Designing a minibinder against a polymer-forming cytoskeletal protein

The target is a polymer-forming cytoskeletal protein from Steroidobacteraceae, or possibly one domain of it.

Target sequence: MSNPYDTASERMSILPPTLRFKGELSADEDLLIQGQIEGTIKHTQRVTVGKEGKVKASITAQTIKVEGTVEGDLHAERSVYVEESGNLRGNIHAPSVCLVEGSKFNGAVDMDSKKSAQLRGKTGT

Starting binder, the first template: SKYKLYIEQQYDGGKGNKMLFFKPDEDDENRVIITAKIGSKVKEKSFLVEEVKNMSYKELFKLVQ

Predicted starting complex, target first:
């Protein structure tokens, strides 16, 4: 018996500029945020905060690209890009980070260290 | 975390031609690899996190040159 809710989605969701949302947002698809989001974004794919986007949230995703305004902490499994138009105030947690000339960033970059055979912590080695 | 850098970058009127990439040095837990890209030109160096952790974007870019 197949359950359509178990099927992976390749769709992209676009949150339009007029959207104002406060709460927890989660999805298993790529997400382009052009509206105003406050709260928490827990995502499993790529998240882009577009140039019109204004986000006051913690964001968890595979890849996070910032072209608009973000206030909060970013947790990316793969990478974070702060693009030319991006404005980020908060901390980045990702194994790879790119900062593009023209962007505005104020915060810490905390990269996960994987000593080739990543274990549960420093004391577990 | 050992890979904690504190970075401040202000808008400088640039056209997005310069990029800085940051990733752990997998051969040394106390070091970070910083890659500076200007168009097609790429330069990459490994630094002790302690030496670079409080440098600005502009200082880091110059340092990798």
């Amino acid at each position: 018996m197949s359950n359509p809710y178990d099927t992976a989605s390749e769709r992209m969701s676009i949150l339009p500029p007029t959207l104002r949302f406060k709460g927890e947002l989660s999805a298993d698809e790529d997400l382009l945020i052009q509206g105003q989001i406050e709260g928490t974004i827990k995502h499993t794919q790529r998240v882009t905060v577009g140039k019109e986007g204004k986000v006051k949230a913690s964001i968890t995703a595979q890849t996070i690209k910032v072209e608009g305004t973000v206030e909060g902490d970013l947790h990316a499994e793969r990478s974070v890009y702060v693009e030319e138009s991006g404005n980020l105030r908060g901390n980045i947690h990702a194994p790879s980070v790119c900062l593009v000339e023209g962007s505005k960033f104020n915060g810490a970059v905390d990269m996960d260290s994987k000593k080739s055979a990543q274990l549960r912590g420093k004391t577990g080695t | 975390s050992k890979y904690k850098l504190y970075i401040e970058q202000q808008y400088d009127g640039g056209k997005g031609n310069k990029m800085l990439f940051f990733k752990p040095d997998e051969d040394d837990e106390n070091r970070v690899i910083i890659t500076a890209k200007i168009g097609s030109k790429v330069k990459e160096k490994s630094f002790l996190v302690e030496e670079v952790k409080n440098m600005s974007y502009k200082e880091l870019f110059k340092l990798v040159q």

Every structure and binding outcome here comes from prediction, not from experiment.

Q: What does S1M/L20G do to the binder? Its Ser1 hydrogen-bonds to target Asp110, and its Leu20, in strand 2, pairs backbone to backbone with target Leu99.

A: It brings a large predicted loss, and the binder can no longer be placed reliably. Flexible glycine may loosen the strand, but the two mutations cannot be judged separately.

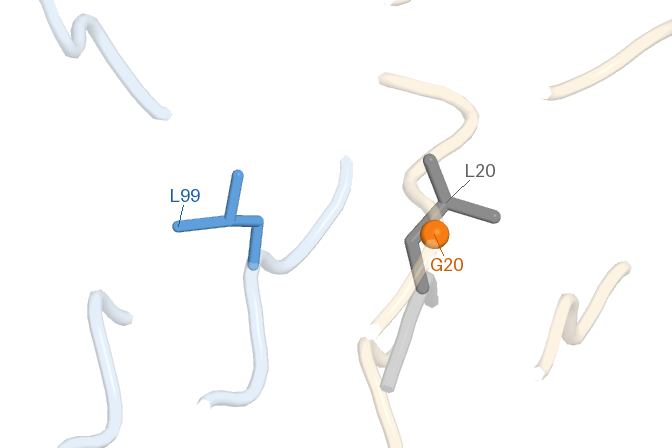
L20G near target Leu99, with the variant laid onto the template's pose (old side chain gray, new orange, target residues blue). Throughout, dashed lines are the polar contacts of just the one model drawn; some don't hold up in repeat predictions, and the text doesn't count them.

Q: How does N17F/L20Y fare? The backbone of binder loop residue Asn17 hydrogen-bonds to target Glu101, while Leu20 pairs with target Leu99.

A: The calculation strongly disfavors it. No trustworthy complex emerges, so there are no contacts to show which aromatic ring is at fault.

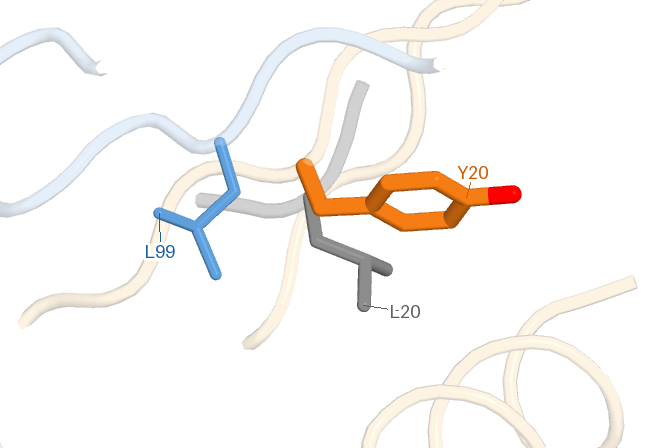
L20Y beside target Leu99.

Q: What about S1A/E8S? Binder Ser1 bonds to target Asp110, and Glu8, in binder strand 1, only grazes target Phe105 and Asn106.

A: This is a predicted loss. Ala1 merely brushes target Asp112, Ser8 remains peripheral, and binder Leu5 loses contact with target Met111. Removing the Ser1 hydroxyl, and the bond to Asp110, may contribute.

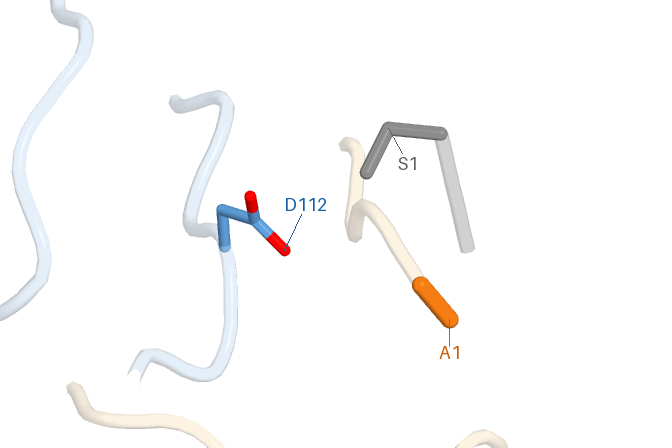
S1A near target Asp112, with the old binder laid onto the new pose.

Q: What follows from G14Y/M19I? Binder loop residue Gly14 skims target Glu84, Glu101 and Gly102, and Met19, in binder strand 2, rests against target Cys98 and Val100.

A: A large predicted loss follows, with no dependable binding position. The loop may need glycine's flexibility, or branched isoleucine may fit poorly.

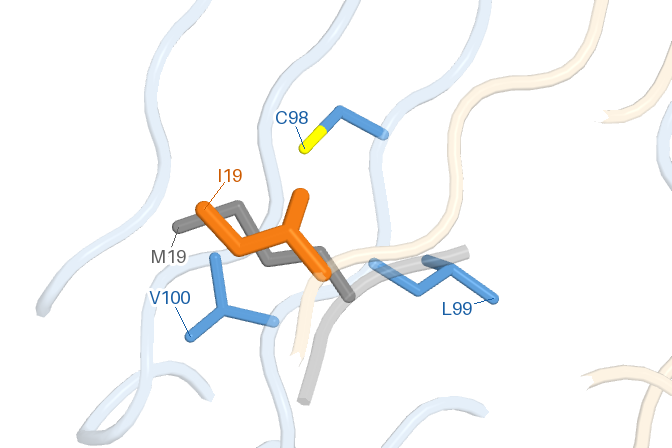
M19I with target Cys98, Leu99 and Val100.

Q: How does Y3T/E8I compare with the template? Tyr3, in the binder's opening loop, pairs with the backbone of target Met111 and lies against Met111 and Ser113. Binder Glu8 lightly touches target Phe105 and Asn106.

A: It is disfavored by the calculation. The shorter Thr3 keeps both Met111 interactions but misses Ser113, and Ile8 stays marginal. Binder Tyr57 gains contact with target Glu101, while binder Leu5 leaves Met111. Either mutation could be responsible.

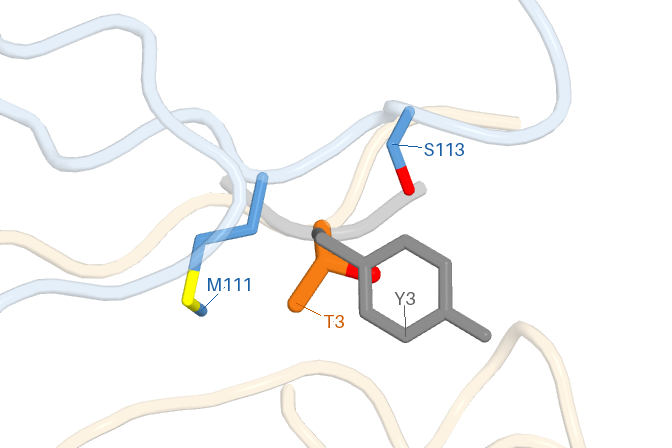
Y3T with target Met111 and Ser113.

Q: What happens with E8Q/L20V? These mutations replace the glutamate near target Phe105 and Asn106 and the leucine paired with target Leu99.

A: The predicted loss is large, and the binder's placement becomes uncertain. Both changes are chemically mild, and no contacts are available to explain the result.

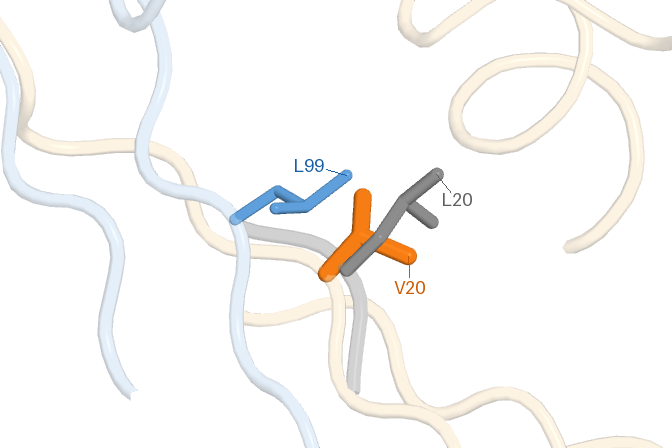
L20V beside target Leu99.

Q: What is the effect of K4R/M19K? Lys4, in binder strand 1, touches target Ala108, and binder Met19 covers target Cys98 and Val100.

A: The pair is favored by the calculation and enters the template. Arg4 keeps the Ala108 contact and adds a salt bridge to target Asp110. Lys19 still covers Cys98 and Val100, probably with its hydrocarbon stem. Binder Tyr57 gains a hydrogen bond to the backbone of target Leu99, although binder Leu5 leaves target Met111. The new charge pair is a plausible cause, but neither mutation is tested alone.

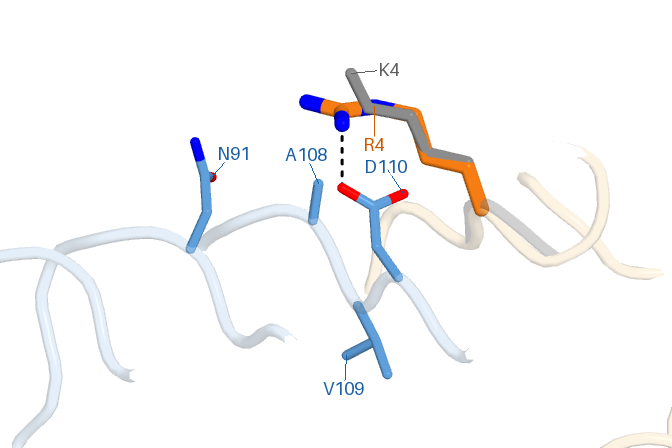
K4R among target Asn91, Ala108, Val109 and Asp110.

Q: And P24Y? Pro24, in binder strand 2, sits against target Met111 and Ser113.

A: The result is a large predicted loss. Tyr24 retains only the Ser113 contact, suggesting that compact proline fits beside Met111 better than a bulky aromatic ring does.

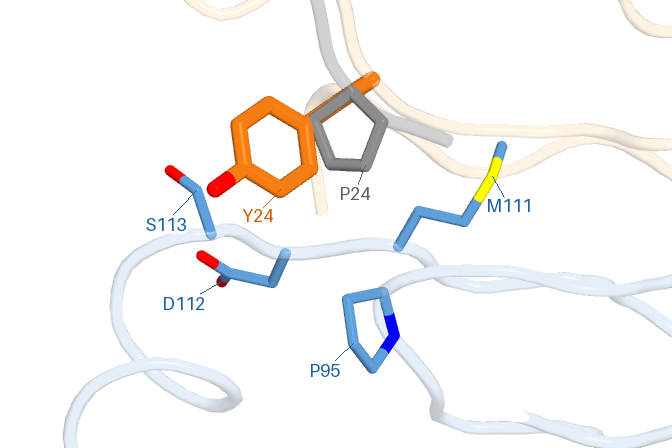
P24Y with target Pro95, Met111, Asp112 and Ser113.

Q: What comes of L5F/F22H? Leu5, in binder strand 1, pairs with the backbone of target Val109. Phe22, in binder strand 2, pairs with target Val97 and nestles among Val97, Leu99 and Met111.

A: The calculation strongly disfavors it and finds no convincing bound arrangement. Polar histidine probably suits that hydrophobic patch poorly, though the larger Phe5 could also interfere.

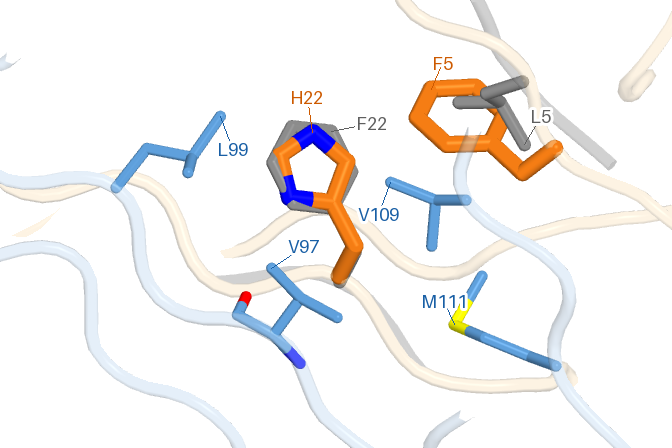
L5F/F22H with target Val97, Leu99, Val109 and Met111.

Q: What does Y3R do alone? In this template, binder Tyr3 meets target Met111 through both backbone pairing and packing.

A: It gives a predicted gain and is carried forward. Arg3 preserves both interactions, binder Leu5 returns to Met111, and binder Pro24 reaches target Pro95. No salt bridge appears for Arg3 here, but its positive charge may suit the nearby target Asp110 and Asp112.

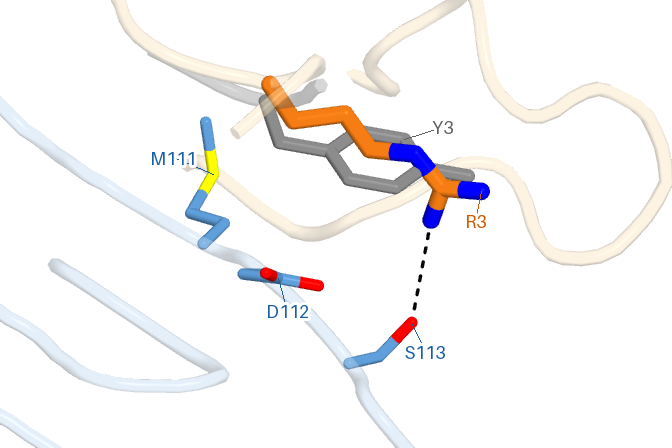
Y3R with target Met111, Asp112 and Ser113.

Q: What if R3E reverses that charge? Binder Arg3 lies against target Met111 and bonds to its backbone.

A: There is a large predicted loss. Glu3 makes only glancing contact with target Val109, Asp110 and Met111, and its backbone pairing disappears. Binder Ser1 loses its bond to Asp110, and binder Arg4 leaves target Ala108. Repulsion from the target's aspartates may peel this end away.

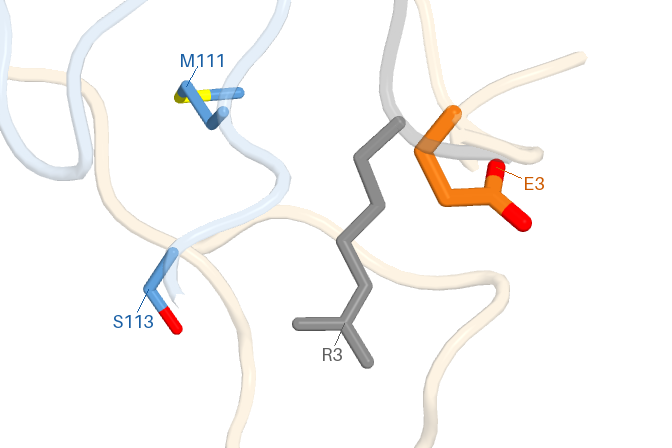
R3E near target Met111 and Ser113.

Q: How does K18S/I38D fare? Binder loop residue Lys18 leans on target Glu101 and hydrogen-bonds to it through the backbone. Ile38, in binder strand 3, has no consistent target contact.

A: This trial is favored by the calculation, and both mutations join the template. Ser18 keeps the backbone bonds and adds a side-chain hydrogen bond to Glu101, while Asp38 stays off the interface. Binder Asp12 no longer sits close to the like-charged Glu101, and binder Tyr57 loses its bond to target Leu99. A better polar setting for Glu101 may explain the gain, though Asp38 could act indirectly.

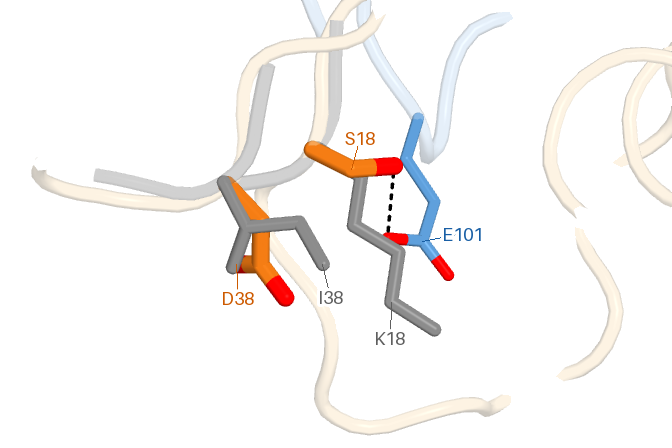
K18S/I38D, shown with target Glu101.

Q: What about E8F/P24F? Binder Glu8 skirts target Phe105 and Asn106, and binder Pro24 now contacts target Pro95 and Met111.

A: It is strongly disfavored by the calculation. Phe8 remains peripheral, while Phe24 keeps proline's contacts, reaches target Ser113 and forms a backbone bond with Pro95. Binder Lys23 also meets target Ser96. These added contacts do not explain the loss, although it echoes the trial with tyrosine at position 24.

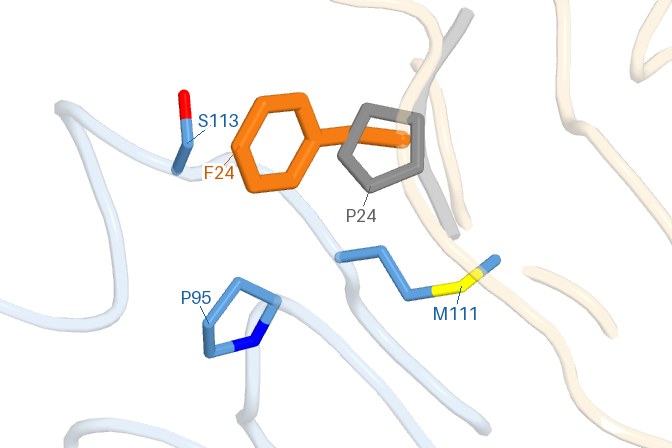
P24F with target Pro95, Met111 and Ser113.

Q: What does E8A do by itself? Binder Glu8 has only faint contact with target Phe105 and Asn106.

A: The calculation disfavors it. Ala8 touches the same residues just as faintly, but its neighbors change: Ile7 leaves target Leu99, and Gln9 loses hydrogen bonds to target Val100 and Ser103. Glu8 may therefore help position strand 1.

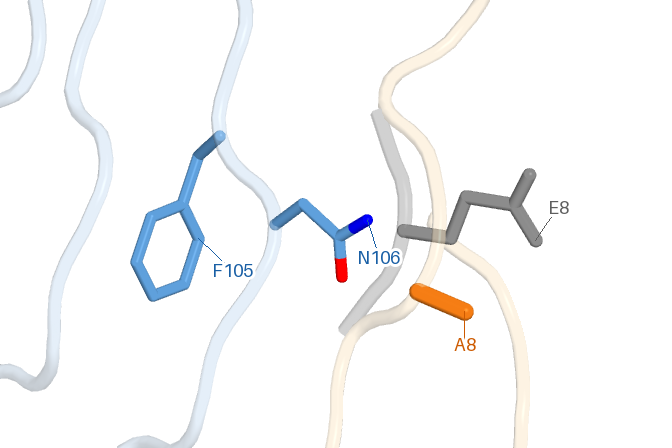
E8A beside target Phe105 and Asn106.

Q: How does Q9W/S18K turn out? Gln9, in binder strand 1, hydrogen-bonds to target Ser103 and the backbone of Val100, and pairs with target Phe105. Binder Ser18 bonds to target Glu101.

A: It produces a large predicted loss. Trp9 keeps the Phe105 pairing but trades the other bonds for contact with target Lys104, and Lys18 lacks serine's side-chain bond. Tryptophan's bulk, the reversion at position 18, or both may be the cause.

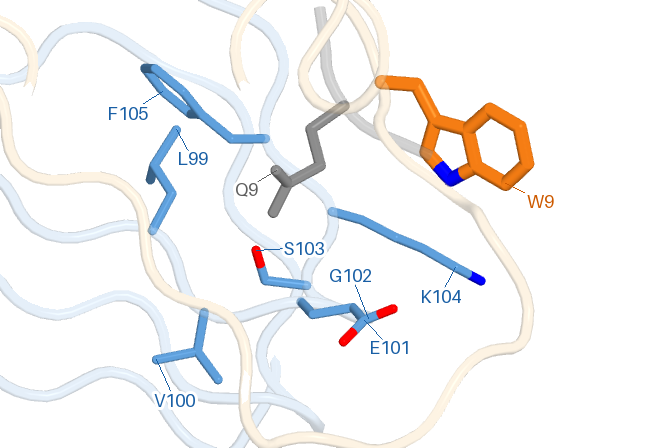
Q9W along target residues Leu99 to Phe105.

Q: What happens with Q9L/L20W? Binder Gln9 bonds to target Val100, Ser103 and Phe105, and binder Leu20 pairs with target Leu99.

A: The prediction is essentially unchanged, and the template stays. Both backbone pairings survive, Leu9 meets Leu99, and Trp20 lies against target Glu101. Binder Gly16 and Tyr57 gain hydrogen bonds to the target's Glu101–Gly102 loop, while binder Tyr11, Lys19 and Tyr57 each lose some packing. The new contacts may offset the lost ones, and position 20 can evidently hold a large residue in this setting.

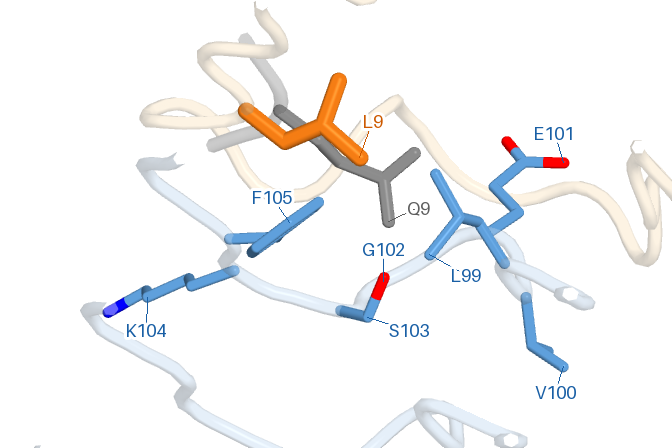
Q9L along target residues Leu99 to Phe105.

Q: What does adding a hydroxyl through F22Y do? Binder Phe22 pairs with target Val97 and sits among Val97, Leu99 and Met111.

A: The calculation strongly disfavors it. Tyr22 keeps the same contacts, so they offer no explanation. A likely cost is placing a polar group among hydrophobic side chains that cannot hydrogen-bond to it.

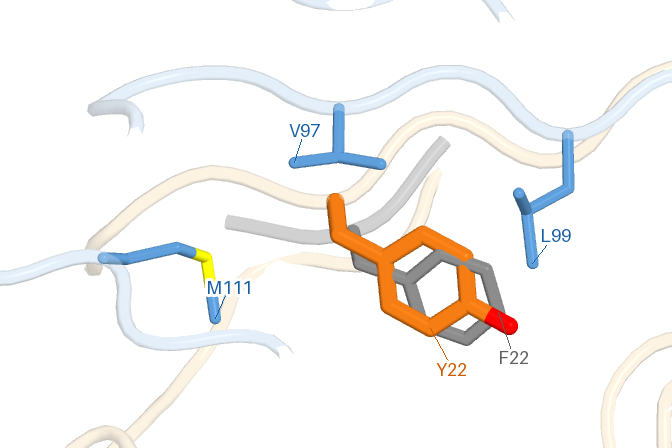
F22Y with target Val97, Leu99 and Met111.

Q: How does R3Y/F22L compare? In the current template, binder Arg3 holds target Met111 and also forms a salt bridge and a backbone hydrogen bond with target Asp112. Binder Phe22 spans target Val97, Leu99 and Met111.

A: It is a predicted loss. Tyr3 keeps Met111 but gives up Asp112, and Leu22 retains the Val97 backbone pairing while its side chain reaches only Met111. Binder Leu5 and Tyr11 lose contact with target Met111 and Gly102, respectively. Both the missing charge pair and the thinner packing may contribute.

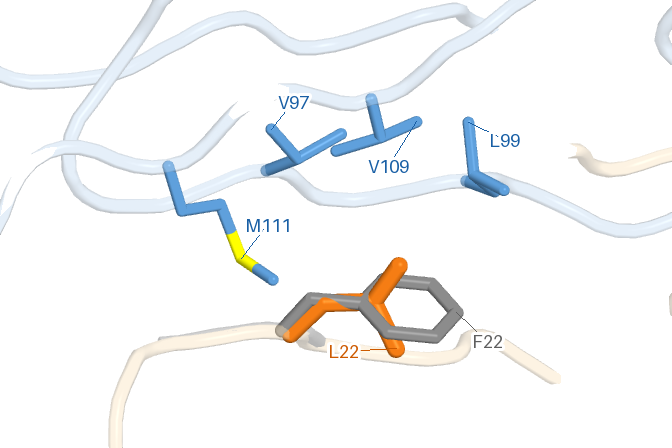
F22L with target Val97, Leu99, Val109 and Met111.

The best design overall carries Y3R/K4R/K18S/M19K/I38D, a large predicted gain over the start, and its interface is modelled with confidence.

Final sequence: SKRRLYIEQQYDGGKGNSKLFFKPDEDDENRVIITAKDGSKVKEKSFLVEEVKNMSYKELFKLVQ

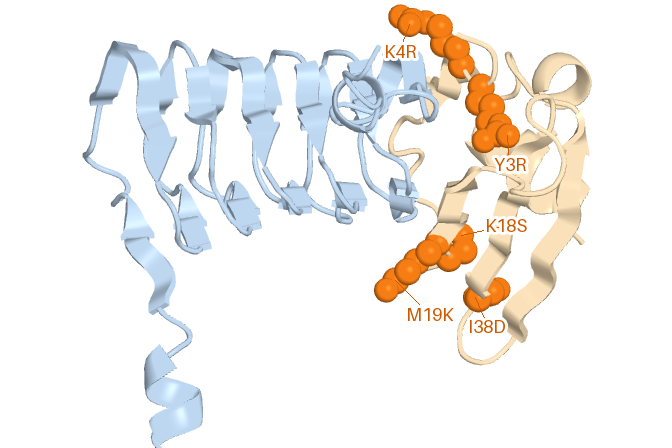
The final complex, with the target pale blue, the binder pale orange and side chains that differ from the start as orange spheres.

The predictions favor a binder that pairs its backbone with two target segments. Binder positions 3, 5, 7 and 9 bond to target Met111, Val109, Gly107 and Phe105, while positions 18, 20 and 22 bond to target Glu101, Leu99 and Val97. Binder Leu5, Ile7, Phe22, Pro24 and Val32 supply hydrophobic packing, with the clearest evidence for phenylalanine at 22 and compact proline at 24.

Around that core, the calculation favors arginine at binder position 3, near target Asp112. It also favors binder Arg4 facing target Asp110, Lys19 over target Cys98 and Val100, and the small, polar Ser18 beside target Glu101, though each of these arrived in a paired mutation. Glutamine at 9 provides hydrogen bonds, but leucine is tolerated there together with tryptophan at 20.

The predictions argue against negative charge at binder position 3, polar rings at 22 and aromatic residues at 24. Glu8 is worth keeping despite its faint contacts, since every trial replacing it is disfavored. Glycine, valine and tyrosine at 20 also call for caution, although their partner mutations may share the blame.